# Nanobody edits against a Parabacteroides S24 family peptidase

The target is an S24 family peptidase from Parabacteroides.

Target sequence: MKTNFEDIREAGYCYAAFRVVGDSMDNGLRDSFEDGDKLLVLPVSIEELKEGQSGFWVLEVGSSILFKQITKYDRGSETIVCHSLNPNYKDISVSVGQINKAYRVVQRRSKHTLYPAYEDI

Starting nanobody, numbered sequentially along the chain: QVQLQESGGGLVQPGGSLRLSCAASGSTISNYIVGWYRQAPGKQREPVAISFTLGVTLYAEPVKGRFTISRDNAQNKVYLQMNSLKPEDTAVYYCWLLDFNRNTSSWGQGTQVTVSS

Predicted structure:
């Protein structure tokens, strides 16, 4: 049986997809993210974000959308440290109160697939 | 072409435990979404647990807190630890794998789990 996202949807989970733009999460290693990669993400509440593990996230902060690794949550200041995998980018701190929406990144689809570009998810 | 073979099913009393094992061959599992589905007689196959490549796991509501999915990349295996088993867990359990990049999936042949006194 061949399936797309239907198996995940049959589990009853909502999901979304984002396209990676730029190189801030690209460190040249196989487990990093290149411009054009697609991300499978799960929406997560801000309260679950505060309970969450370190990992890869898409965050809506004001009018901006950030794709970063969260490496630390400081409960005292309610800030998260967002890390870019590309060493040319510095860590930034984001106040949890500025986050409108959060998505946990669960899977990457490489832009280097062998299928023609017209084959969509 | 990944082939999957389940083992570890059987008959167990309510409250008991089983550990299902799924051996993968033909490719490594490290780059695939993997999971367990189950199908009770006369019912549609339903998801039980899903493990994504970036360390996230999801569980169907009836099994949360009782079942744990895990991977062993060195042995190329997927496991389902099932604790506090209930008669409602009686089903054929299928190992499942999704190659998200190629939009293809693979299924095992299934292993029977029967929970009965």

All structures and binding effects described here are predicted by computation, not measured in a laboratory.

## CDR2 and CDR3 along the target's strands

Step 1. Within the binder, Leu54→Ile decreases predicted affinity for the target. In CDR2, Leu54 rests against target Phe33, Val105, Val106 and Gln107 and shares a backbone hydrogen bond with Val106. The variant cannot be placed reliably; isoleucine's branch near the backbone may disturb this pairing. The starting design remains the baseline.

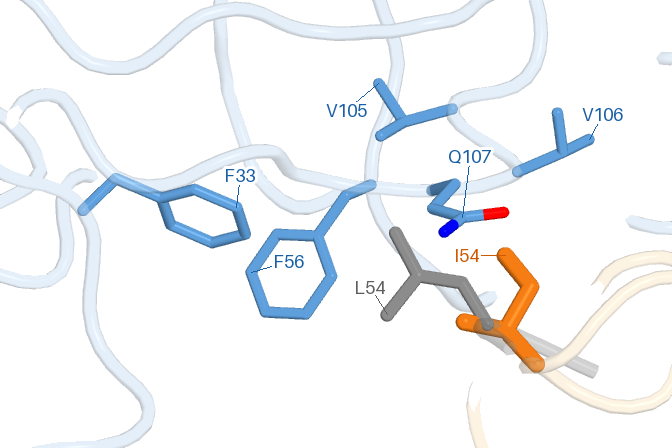
Leu54→Ile near target Phe33, Val106 and Gln107, with the old side chain gray, the new one orange and target residues blue. Throughout, dashed lines are the polar contacts of just the one model drawn; the discussion ignores those that don't recur across predictions.

Step 2. Asn101→Asp + Asn103→Tyr, both in CDR3, is predicted to be neutral and is not kept. Asp101 only grazes target Arg109, which Asn101 lay against. Tyr103 trades a hydrogen bond to target Asn4's backbone for one to Arg109, and meets Phe5, Tyr115 and Pro116. Gains and losses may cancel.

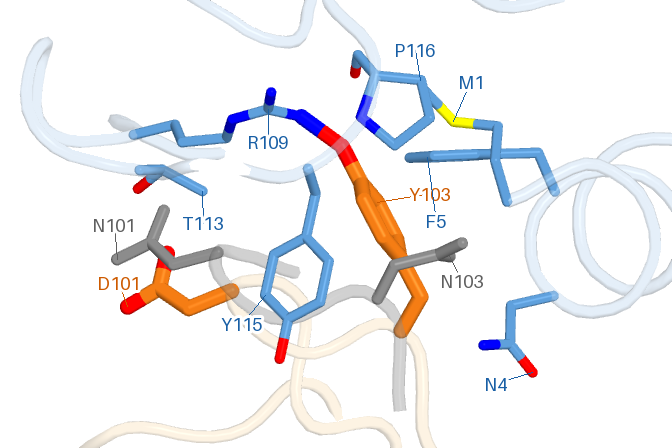
Asn101→Asp + Asn103→Tyr near target Asn4, Phe5, Arg109 and Tyr115.

Step 3. The binder bearing Leu54→Ile + Leu58→Asp is predicted to engage the target less tightly than the baseline does. Its placement is uncertain. Aspartate puts a charge where CDR2's Leu58 touched target Tyr13 and Leu42, but Ile54 alone is already unfavorable, so the charge's cost is unknown.

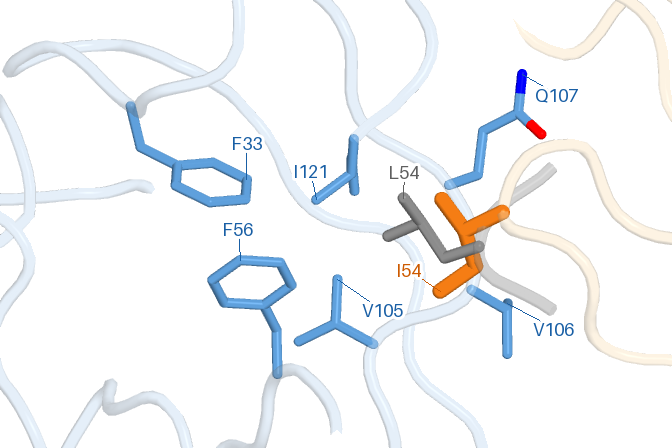
Leu54→Ile near target Phe33, Val105 and Val106.

Step 4. Phe100→Trp in CDR3 increases predicted affinity. Tryptophan retains phenylalanine's contacts with target Phe5, Leu40, Gln107 and Arg109 and adds Lys38, Leu39 and Arg108. Its larger ring probably covers these strands more fully. The backbones of binder Asn31 and Thr53 also gain hydrogen bonds to target Gln107. This design becomes the baseline.

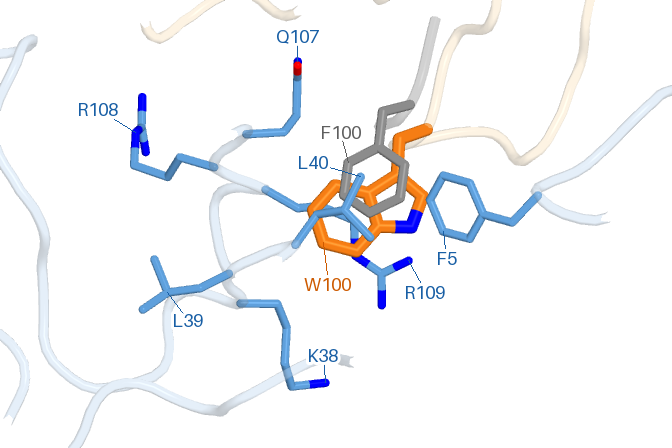
Phe100→Trp near target Phe5, Lys38, Leu40 and Arg108.

Step 5. Leu58→Gly + Tyr59→Phe in CDR2 is a predicted setback. Leucine's contacts with target Tyr13 and Leu42 disappear, as does the hydrogen bond from binder Tyr59's backbone to Tyr13. The binder shifts, and its Trp100 leaves target Arg108. The lost leucine side chain is a plausible cause, though the edits are not separated.

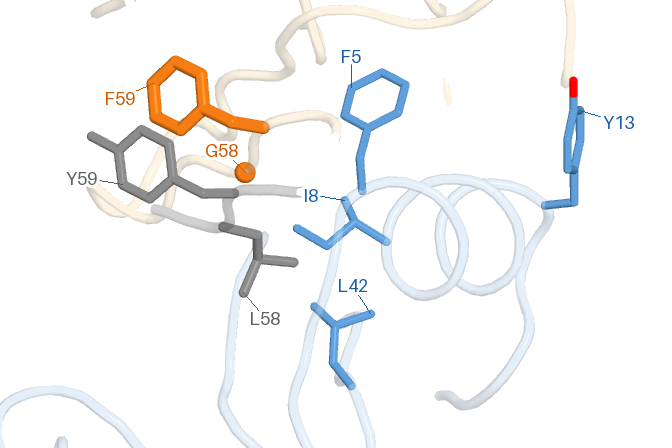
Leu58→Gly + Tyr59→Phe near target Tyr13 and Leu42.

Step 6. With Val56→Ile + Asn101→Phe, modelled binding is weaker than the baseline's. In CDR2, Ile56 keeps valine's contacts with target Arg104 and Val106, while Phe101 keeps Arg109 but loses Thr113. The binder moves, separating its Tyr37, Phe52 and Leu54 from target Asp7, Ile8 and Phe33, respectively. Either bulkier side chain could be responsible.

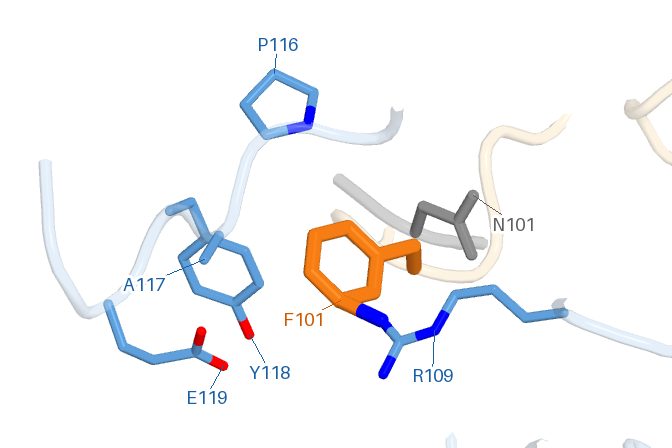
Asn101→Phe near target Arg109 and Tyr118, with the old binder laid onto the new pose.

## The target's N-terminal region and neighboring loops

Step 7. Asn103→Tyr alone leaves predicted affinity about the same and is not kept. Asparagine only brushes target Thr3 and Asn4, whereas tyrosine settles against Phe5. The binder shifts, however, losing contacts of its Tyr37, Phe52 and Tyr59 with target Asp7, Ile8 and Tyr13, which may offset the gain.

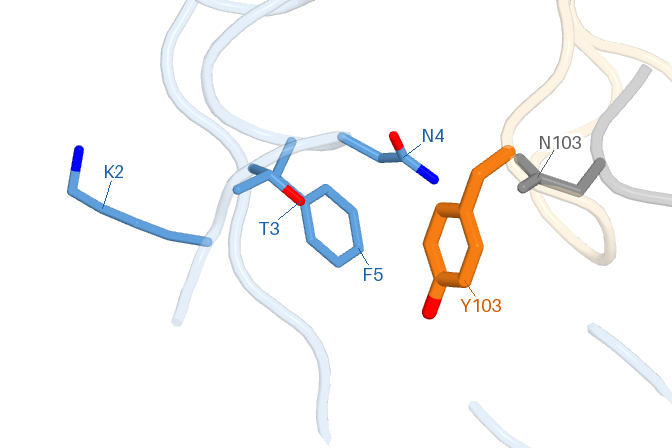
Asn103→Tyr near target Thr3, Asn4 and Phe5.

Step 8. Leu98→Thr in CDR3 is a computed setback. Leucine touches target Asn4 and Phe5; threonine hydrogen-bonds to Asn4 but misses Phe5. The pose changes, parting binder Phe52 from target Ile8 and binder Trp100 from target Arg108. A polar bond seems a poor substitute for nonpolar contact here.

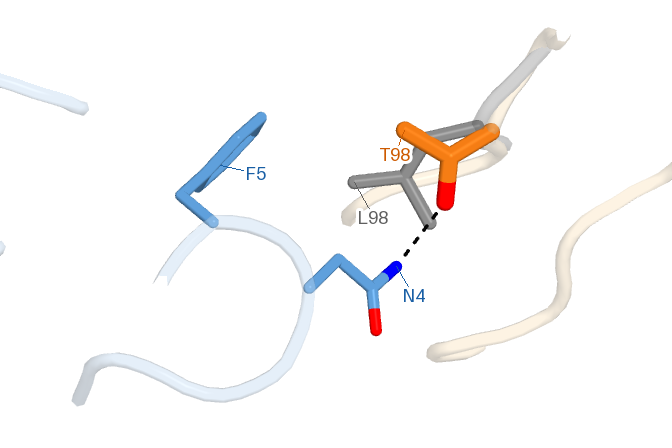
Leu98→Thr near target Asn4 and Phe5, with the old binder laid onto the new pose.

Step 9. The binder bearing Leu58→Tyr + Ser105→Glu is predicted to engage the target far less tightly than the baseline does. No dependable pose emerges. Tyrosine may be too bulky beside target Tyr13 and Leu42, and glutamate replaces a CDR3 serine that hydrogen-bonded to target Thr3's backbone. Neither effect is isolated.

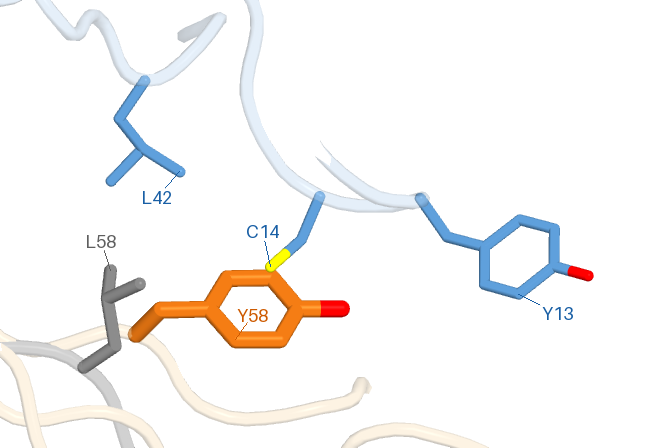
Leu58→Tyr near target Tyr13, Cys14 and Leu42.

Step 10. Asn101→Gln makes little difference to predicted affinity and is not kept. The longer amide stays against target Thr113 and hydrogen-bonds to Ser110's backbone but gives up contact with Arg109, apparently an even trade.

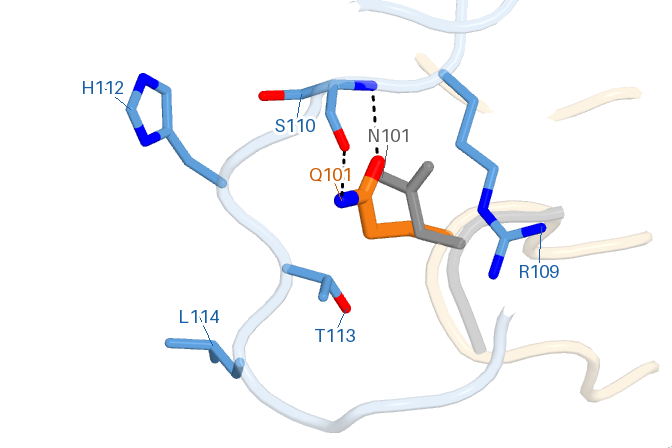
Asn101→Gln near target Arg109, Ser110 and Thr113.

## CDR2 beside target Ile8 and Tyr13

Step 11. Leu58→Ile is a predicted improvement and enters the baseline. Isoleucine retains target Tyr13 but loses Leu42, while framework Tyr37 of the binder gains a hydrogen bond to target Asp7. The contacts at position 58 do not explain the gain; the new shape may seat the binder better against the helix.

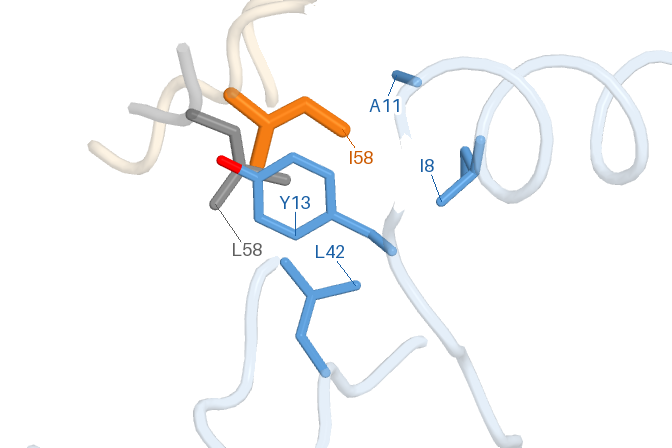
Leu58→Ile near target Ile8, Tyr13 and Leu42.

Step 12. With Ile58→Gly, predicted binding is far weaker than the baseline's. Glycine scarcely reaches target Tyr13, and binder Ile50 and Phe52 pick up target Tyr13 and Leu42 instead. Binder Tyr37's hydrogen bond moves to target Asp7's backbone, Thr53 loses its backbone bond to target Gln107, and Trp100 leaves target Arg108. The side chain at 58 appears to support contacts well beyond its own.

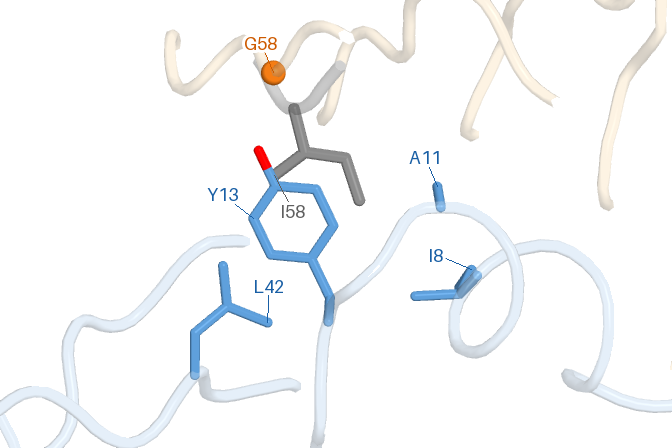
Ile58→Gly near target Ala11, Tyr13 and Leu42.

Step 13. Ile50→Thr + Phe52→Leu greatly decreases predicted affinity. Both original CDR2 residues touch target Ile8, and Phe52 also reaches Leu40 and Val106. The variant has no trustworthy pose, perhaps because smaller side chains leave this hydrophobic patch underfilled.

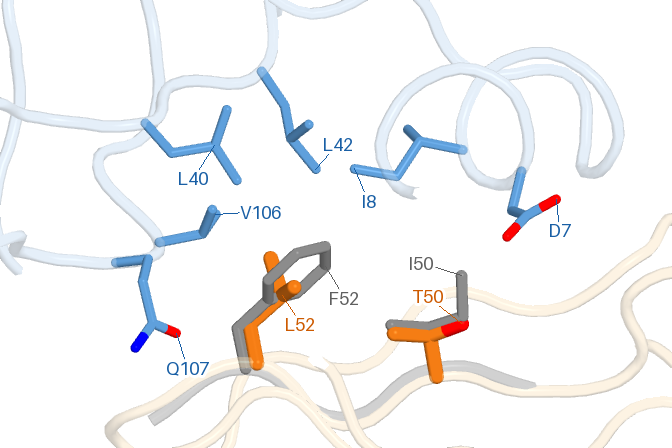
Ile50→Thr + Phe52→Leu near target Ile8, Leu40 and Val106, with the variant laid onto the earlier design's pose.

Step 14. Phe52→Leu alone is a large predicted setback, again without a reliable placement. This edit could account for the previous result, leaving Thr50's effect unknown. Hydrophobicity alone seems insufficient: spanning the target's helix at Ile8 and its strands at Leu40 and Val106 probably takes the broad ring.

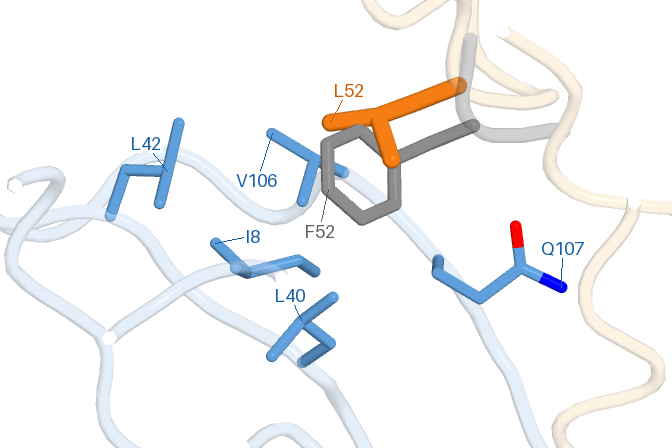
Phe52→Leu near target Ile8, Leu40 and Val106.

Step 15. The binder bearing Ile58→Gln + Trp100→Phe is expected to engage the target far less tightly than the baseline does. Its pose is unresolved. The pair puts a polar amide beside target Tyr13 and restores the smaller ring that previously missed target Lys38, Leu39 and Arg108. Both may contribute.

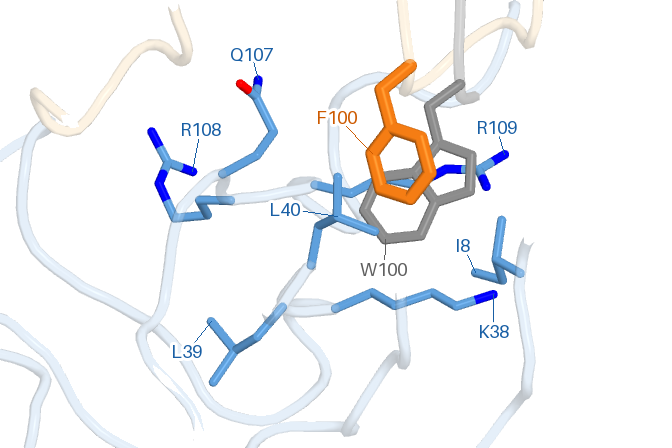
Trp100→Phe near target Lys38, Leu40 and Arg108.

Step 16. Gly26→Glu + Tyr59→His decreases predicted affinity. Neither residue at CDR1 position 26 makes lasting target contact. Tyr59 only skims target Ala11 and Tyr13, whereas His59's backbone hydrogen-bonds to Tyr13. Elsewhere, binder Tyr37 loses its bond to target Asp7 and binder Phe52 leaves target Ile8. These losses may explain the result, but their source is unclear.

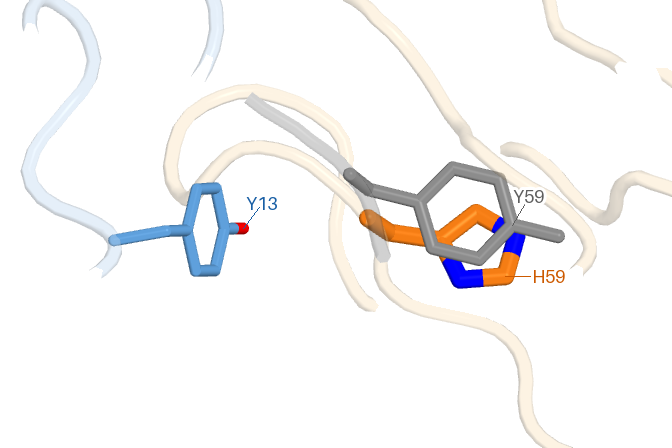
Tyr59→His near target Tyr13.

## Polar contacts around target Gln107, Lys2 and Arg109

Step 17. Thr53→Ser + Ser105→Asp is a predicted improvement and joins the baseline. In CDR2, Ser53 preserves threonine's hydrogen bonds to target Gln107 with less nonpolar contact. Asp105 exchanges a hydrogen bond to target Asn4 for a salt bridge with Lys2, while binder Leu98 loses target Asn4. The charge pairing is a plausible benefit, but neither edit is tested alone.

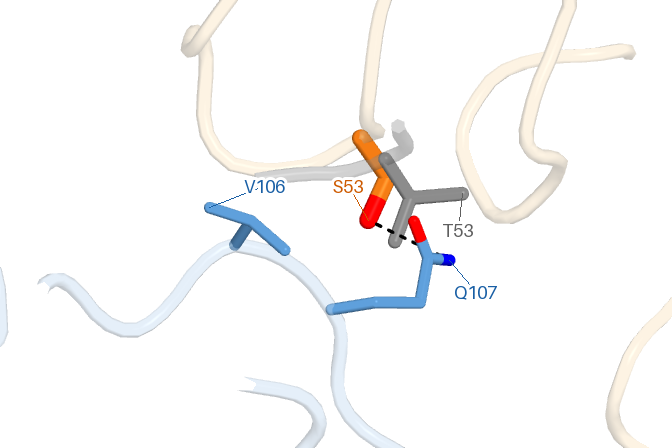
Thr53→Ser near target Val106 and Gln107.

Step 18. The binder bearing Asn101→Gln + Asn103→Tyr is predicted to engage the target more tightly than the baseline does, and both edits are kept. Gln101 retains asparagine's hydrogen bonds to target Arg109 and Ser110 and lies closely against both, giving up Thr113. Tyr103 keeps the backbone pairing with target Lys2, adds contact with Met1 and hydrogen-bonds to Arg109. Each edit was neutral alone on an earlier baseline, so the gain may depend on their combination or on intervening edits such as Asp105.

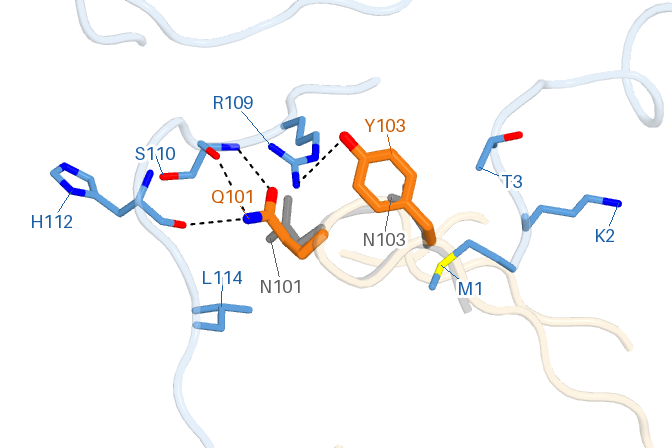
Asn101→Gln + Asn103→Tyr near target Met1, Lys2, Arg109 and Ser110.

## What the target wants from a binder

The best design carries Thr53→Ser + Leu58→Ile + Phe100→Trp + Asn101→Gln + Asn103→Tyr + Ser105→Asp. Its predicted binding is far better than the starting design's, and its interface is modelled with confidence.

Final sequence: QVQLQESGGGLVQPGGSLRLSCAASGSTISNYIVGWYRQAPGKQREPVAISFSLGVTIYAEPVKGRFTISRDNAQNKVYLQMNSLKPEDTAVYYCWLLDWQRYTDSWGQGTQVTVSS

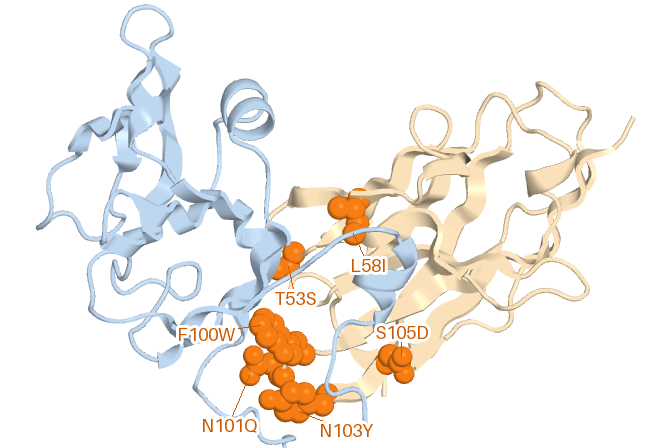
The final complex, with the target pale blue, the binder pale orange and side chains that differ from the start as orange spheres.

The predictions favor a closely fitted hydrophobic center. Binder position 100 prefers tryptophan across target Phe5, Lys38 to Leu40 and Gln107 to Arg109. Position 52 prefers phenylalanine over target Ile8, Leu40 and Val106. Leucine suits position 54, beside target Phe33 and Val106, and position 98, beside target Phe5. Isoleucine fares best at 58, against target Tyr13.

Around this center, the predictions favor polar partners, with the evidence coming from paired edits: a small hydroxyl side chain at binder position 53 for target Gln107, aspartate at 105 for target Lys2, and glutamine at 101 with tyrosine at 103 around target Arg109. Binder Tyr37's hold on target Asp7 and binder Phe52's on target Ile8 are worth preserving, since several weaker predicted binders lose one or both.

The predictions argue against isoleucine at binder position 54, leucine at 52, threonine at 98 and glycine at 58. Aspartate, glutamine and tyrosine at 58 are also suspect, although each appears only alongside another edit.